# Sequence changes in a minibinder against a DUF4440 domain-containing protein

The target is a DUF4440 domain-containing protein from Geodermatophilaceae.

Target sequence: MSDDVVAEVLAAEDRRYEALLGPDLPALERLFHDRLSYAHSSGVRDTKAEYLAKIENGYYDYSRLDHPVERVDVLGDTAVVVGRMDADLLVEGTPKTLDVLALAVWTRDTGEWQLLAYASTPLPASTPLPRG

Starting binder sequence: QYSIVGYLLLVIREGTPEEAAEARELLVRYSELFRRAKREGSSAYPNGRRFMERVQSGDGEVTAATVLREMREFLRELEAAQ

Folding the sequences together gives this model.
Amino acid sequence: MSDDVVAEVLAAEDRRYEALLGPDLPALERLFHDRLSYAHSSGVRDTKAEYLAKIENGYYDYSRLDHPVERVDVLGDTAVVVGRMDADLLVEGTPKTLDVLALAVWTRDTGEWQLLAYASTPLPASTPLPRG
Amino acid sequence: QYSIVGYLLLVIREGTPEEAAEARELLVRYSELFRRAKREGSSAYPNGRRFMERVQSGDGEVTAATVLREMREFLRELEAAQ
Repeated sequence: MSDDVVAEVLAAEDRRYEALLGPDLPALERLFHDRLSYAHSSGVRDTKAEYLAKIENGYYDYSRLDHPVERVDVLGDTAVVVGRMDADLLVEGTPKTLDVLALAVWTRDTGEWQLLAYASTPLPASTPLPRG
Repeated sequence: QYSIVGYLLLVIREGTPEEAAEARELLVRYSELFRRAKREGSSAYPNGRRFMERVQSGDGEVTAATVLREMREFLRELEAAQ
């Protein structure tokens, strides 16, 4: 497995996050697989069309996305990116900050790396303090 | 059911190669107007009610030709409203 393939997957990851910040809807259309399943940390799961509509409508309006990668596993035409996503955004106009474990599955079955699945898991809260 | 982008995505997936190419060009134009409005502090959400009504007014299944025709008109309206 060459470092070139890992670099291609990581470049696709970078382009996806950049396109979310734009937002760059044409770039996202090409980066998202038609069968995309995108699981948000809220527990909502969007299709490609549903997620793009929410980006189009400003339901999700990202202002900062940090996405450190911990591991990339390439298995033939499939790649799994294990990492984190730390984000600032508006959700329906309300400011939110996300800090999640991120699992992204990419495929090149169409000839280009496209995001097939994304799932996020909110990081555990620190030790709870007593409610005052 | 479908947003404006959703109808363009349907044409990209289901249309002829020529129809898909036009849908992608229209998506670029639409996205540029949206991003420009956002930078200038205008409404970030173009009013697509008329587009949706016209696309959805038919008795049968929505066609790529109808989506493309109505999207061309919608973009002309947005561009003229500057």

All structures and outcomes are computed rather than measured, with the effect of each change inferred from the predicted interface.

(1) R35M/Y45S is computed to be strongly unfavorable relative to the starting design, and the mutant cannot be placed reliably on the target. Binder R35, in helix 2, forms a salt bridge with target D24 that neutral methionine cannot make. Y45, in a binder loop, has no steady target contact to lose. Either change could be responsible.

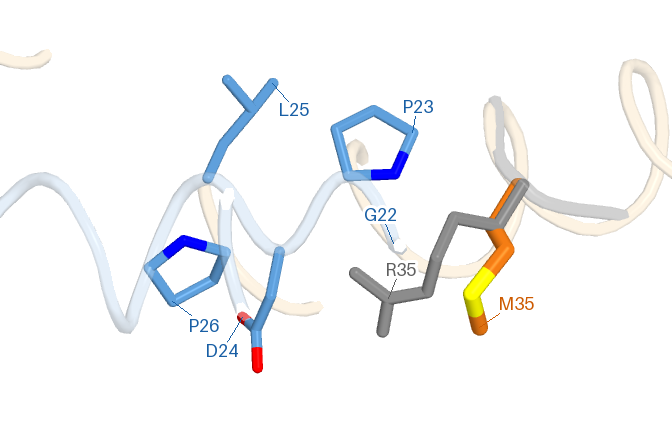
R35M near target D24, with the mutant overlaid on the earlier pose (old side chain gray, new one orange, target residues blue). Throughout, dashed lines are the polar contacts of just the one model drawn; the discussion ignores those that don't recur across predictions.

(2) The S3V/V28T mutant is also computed to be highly unfavorable, and its pose is uncertain. Binder S3, in the loop before helix 1, rests against target A53 and hydrogen-bonds to target E56. Valine lacks the hydroxyl for such a bond, while threonine at binder position 28 brings a polar group to a nonpolar contact with target P26.

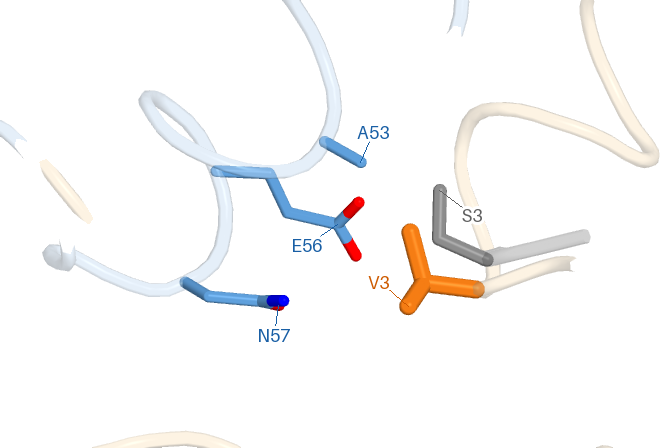
S3V beside target A53, E56 and N57.

(3) For V5A/R24D, the computed effect is very unfavorable, with no dependable pose. Binder V5, in helix 1, packs against target L52 and E56, and alanine offers less surface to both. R24D relieves a like-charge approach to target R30, but replaces a salt bridge to target E29 with probable repulsion.

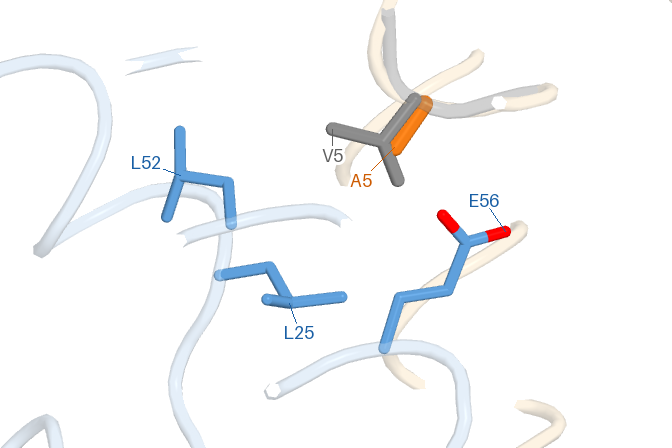
V5A near target L25, L52 and E56, with the mutant overlaid on the earlier pose.

(4) S3V/R35Q is computed to be strongly unfavorable and leaves the binder's placement unresolved. Valine again removes the hydroxyl facing target E56, and uncharged glutamine cannot form a salt bridge with target D24. Sharing S3V with mutant 2 makes that change a suspect, though neither mutant isolates it.

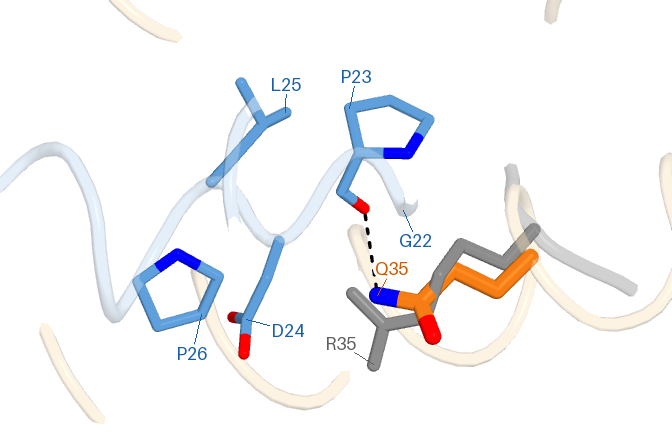
R35Q beside the target segment from G22 to P26.

(5) The pair S3T/R13Q is computed to be unfavorable. Threonine keeps both the contact with target A53 and the hydrogen bond to target E56, which may be why it costs less than the S3V mutants. In binder helix 1, Q13 packs against target D34, which R13 only grazes. These contacts do not explain the decline.

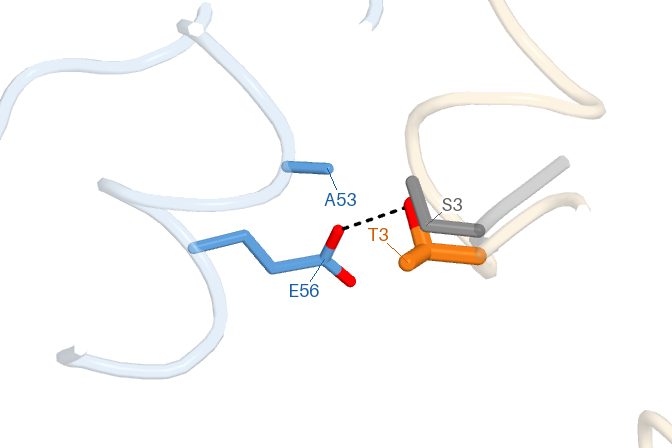
S3T beside target A53 and E56.

(6) With Y30S/K38G, the computed outcome is highly unfavorable and no clear pose emerges. Binder Y30 packs against and hydrogen-bonds to target E56, which serine is probably too short to reach. Glycine removes the salt bridge from binder K38 to target D61 and may also loosen helix 2, which carries both positions.

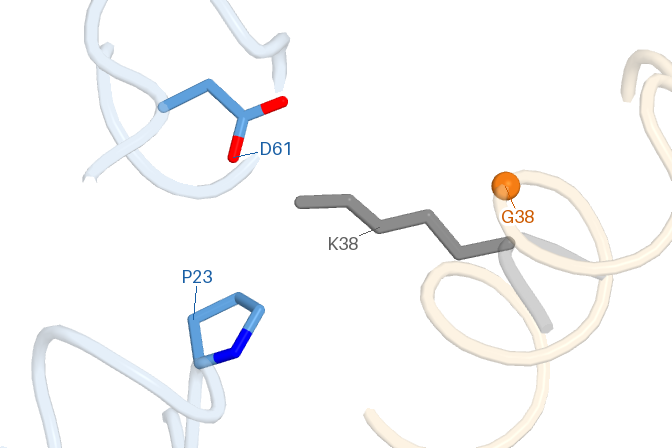
K38G near target P23 and D61, with the mutant overlaid on the earlier pose.

(7) L9V/K38H is computed to be very unfavorable, again without a trustworthy pose. Binder L9, in helix 1, lies against target E29, K48, A49 and L52, a patch that the shorter valine may fill poorly. Histidine, mostly uncharged at neutral pH, is a weak substitute for lysine opposite target D61.

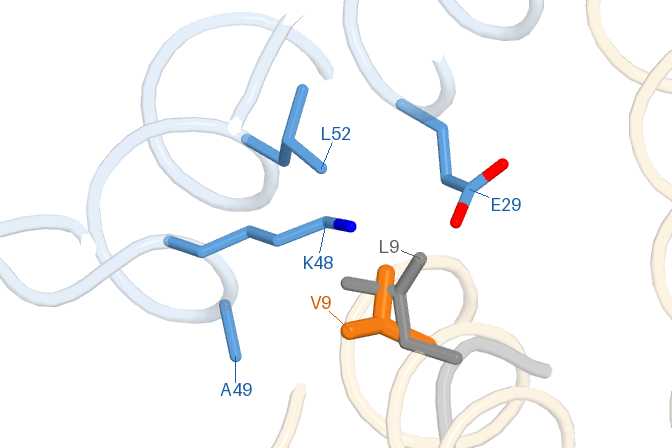
L9V among target E29, K48, A49 and L52.

(8) A strongly unfavorable effect is computed for V5N/R13Y, whose position on the target is uncertain. Asparagine puts a polar amide where binder V5 meets hydrophobic target L52. Binder R13 has little contact to lose, but tyrosine adds bulk and removes a positive charge near target D34.

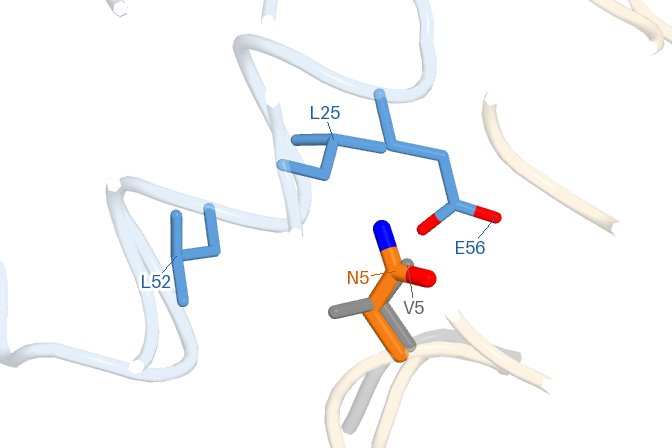
V5N near target L25, L52 and E56, with the mutant overlaid on the earlier pose.

(9) V5Y/K38Y is likewise computed to be highly unfavorable, with no reliable pose. Tyrosine may be too large at binder position 5, where the backbone sits close enough to hydrogen-bond to target E56. At position 38, it gives up the charge that pairs with target D61.

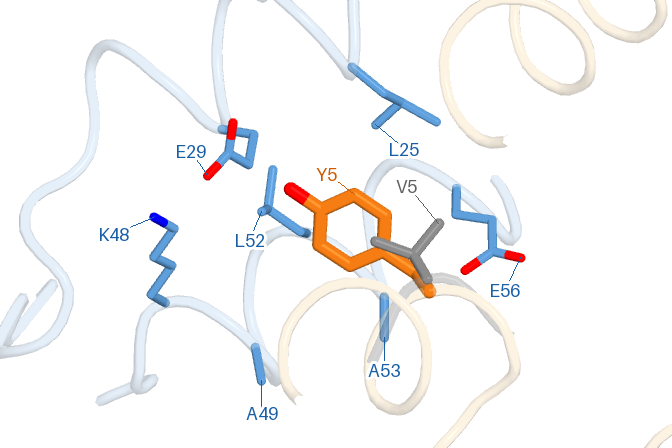
V5Y near target L52, A53 and E56, with the mutant overlaid on the earlier pose.

(10) The R13F/R24M mutant is computed to be very unfavorable and cannot be positioned with confidence. It removes two positive charges from the binder, one near target D34 and one paired with target E29. Together with mutant 3, this suggests that the R24 salt bridge matters, although each mutant has a second change.

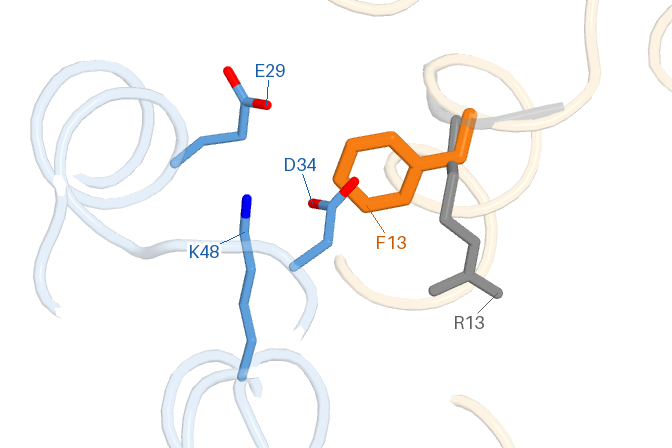
R13F near target E29, D34 and K48, with the mutant overlaid on the earlier pose.

(11) For L9E/K38Y, the computed result is strongly unfavorable, and the pose is again unresolved. Glutamate could pair with target K48, but it would also place a negative charge beside target E29 and against nonpolar A49 and L52. K38Y once more forfeits the salt bridge to target D61.

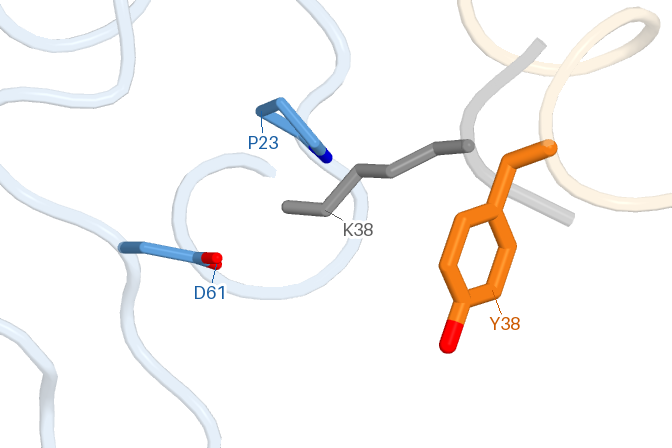
K38Y near target P23 and D61, with the mutant overlaid on the earlier pose.

(12) S3G/V5T is computed to be unfavorable. Binder G3 loses steady contact with the target. T5, similar in shape to valine, keeps the backbone hydrogen bond to target E56 and adds another bond to it, but no longer packs against E56 or L52. The new bond apparently does not repay the losses at the two positions.

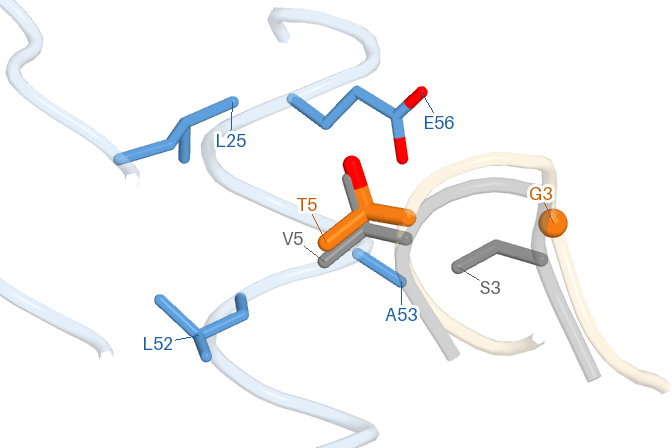
S3G/V5T near target L25, L52, A53 and E56.

(13) The computed effect of V5A/S31I is highly unfavorable, and no convincing pose is found. Alanine again trims the binder side chain facing target L52. Binder S31, in helix 2, fits against target L25 and P26, where isoleucine may be too bulky.

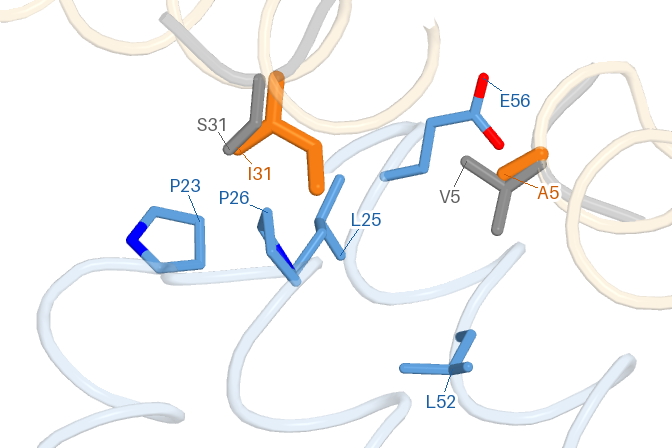
V5A/S31I near target L25, P26, L52 and E56, with the mutant overlaid on the earlier pose.

(14) F34K/R35A is computed to be strongly favorable and becomes the best design so far. In binder helix 2, K34 still packs against target E56, as F34 does, and adds a hydrogen bond to its backbone. A35 gives up the salt bridge to target D24 and only brushes G22 and P23, while binder S31 gains a hydrogen bond to the backbone of target P23. The salt bridge is therefore dispensable here, and its loss alone may not explain mutants 1 and 4. A small residue at position 35 may let the helix settle against the target loop, but the two changes cannot be credited separately.

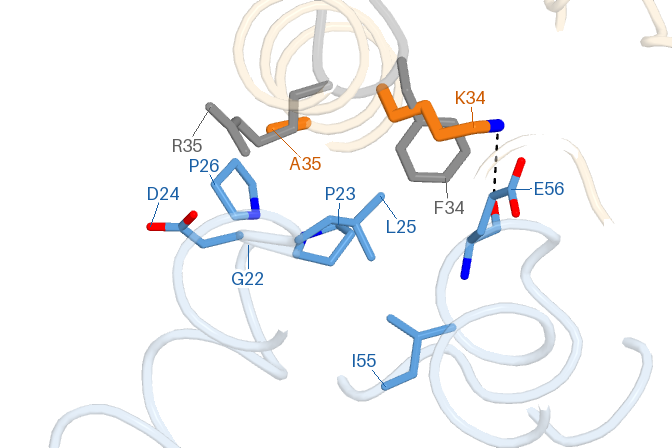
F34K/R35A near target G22 to P26, I55 and E56.

(15) Added to F34K/R35A, I4P/K38A is computed to be very unfavorable, and the binder adopts a different pose. In the best design so far, binder K38 forms a salt bridge with target D61 and hydrogen-bonds to the backbones of target L21 and Y62. A38 makes none of these bonds and instead rests against target R64. P4, in binder helix 1, loses the marginal contact of I4 with target E56. Removing the lysine anchor seems the likelier cause.

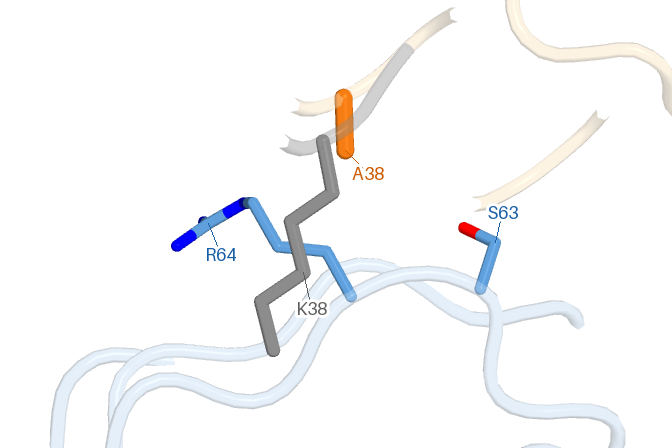
K38A near target S63 and R64, with the earlier binder overlaid on the new pose.

(16) On the same F34K/R35A background, S3A/L9H is computed to be unfavorable. Binder A3 still touches target A53 but loses the hydrogen bond to E56, although the backbone of binder I4 gains one. H9 hydrogen-bonds to target E29 and packs against E29 and K48, giving up leucine's contacts with A49 and L52. Binder R13 also loses a contact with target D34. The new polar bonds seem a poor trade for the hydroxyl and the hydrophobic packing.

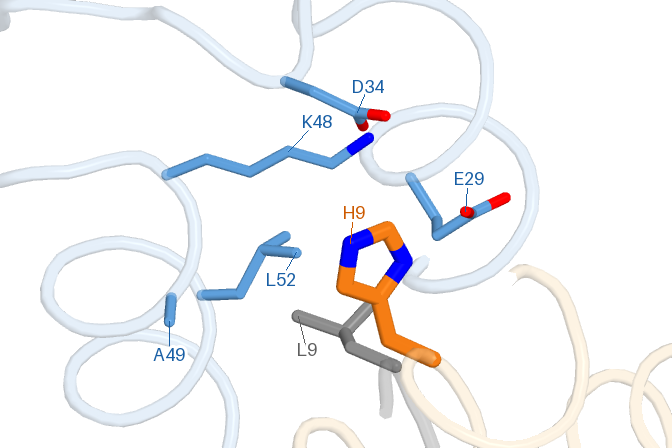
L9H near target E29, D34, K48, A49 and L52.

(17) L9F/L27M, also added to F34K/R35A, is computed to be strongly unfavorable. Binder F9 keeps contact with target E29 but loses A49 and L52. In binder helix 2, M27 retains target L25 and P26 but loses E29. Both replacements are hydrophobic, which suggests that the shape of leucine matters at one or both sites.

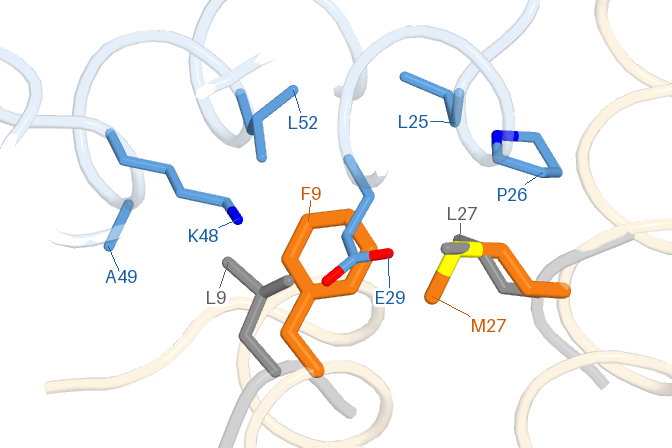
L9F/L27M near target L25, P26, E29, K48, A49 and L52.

(18) I4P/K34I is computed to be favorable relative to the F34K/R35A design, and both changes are kept. Binder P4, like I4, only grazes target E56. I34 loses the hydrogen bond to the E56 backbone but packs against both target P23 and E56, so a branched hydrophobic side chain appears to suit this gap. Binder L9, K38 and Y45 gain packing against target K48, D61 and E56, respectively, while binder R13 loses its contact with target D34. The credit cannot be divided, but the tolerance of P4 here points to K38A as the main problem in mutant 15.

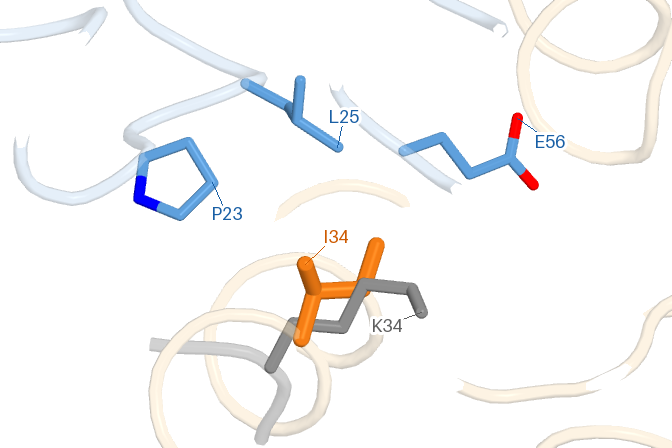
K34I near target P23, L25 and E56.

The best design overall is mutant 18, which differs from the start by I4P/F34I/R35A. Its predicted interface is confident and is computed to be much more favorable than the starting one.

Final binder sequence: QYSPVGYLLLVIREGTPEEAAEARELLVRYSELIARAKREGSSAYPNGRRFMERVQSGDGEVTAATVLREMREFLRELEAAQ

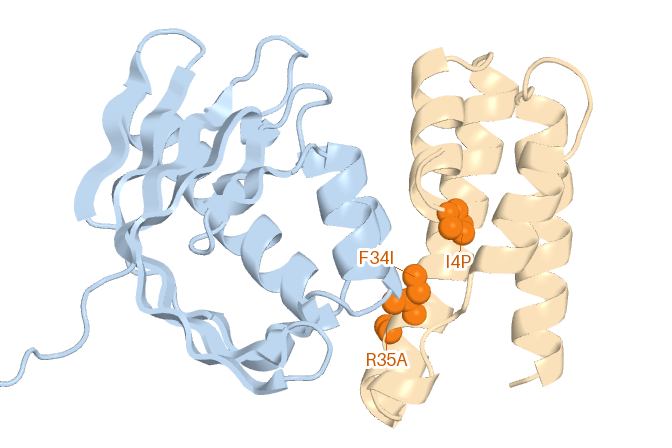
The final complex, with the target in pale blue, the binder in pale orange and side chains that differ from the start as orange spheres.

Because every mutant carries two changes, preferences at single positions remain inferences. The predictions favor a binder that surrounds target E56, with hydrogen bonds from S3, Y30 and the backbone of V5, and packing from V5, Y30, I34 and Y45. They favor leucine at binder position 9, against target E29, K48, A49 and L52, with I12 also touching E29. Target L25 and P26 suit the aliphatic binder residues L27 and V28, along with a small S31 that hydrogen-bonds to the target backbone at P23 and L25.

Positive charge is favored at binder R24, opposite target E29, and at K38, which pairs with target D61 and bonds to the backbones of L21 and Y62. Binder Y45 also hydrogen-bonds to D61. Near target P23, the predictions favor isoleucine at binder position 34 combined with alanine at 35, with no need for a salt bridge to target D24. They argue against removing the charge of R24 or K38, losing the hydroxyl of S3, shortening Y30, enlarging S31, or altering the size or polarity of V5 and L9.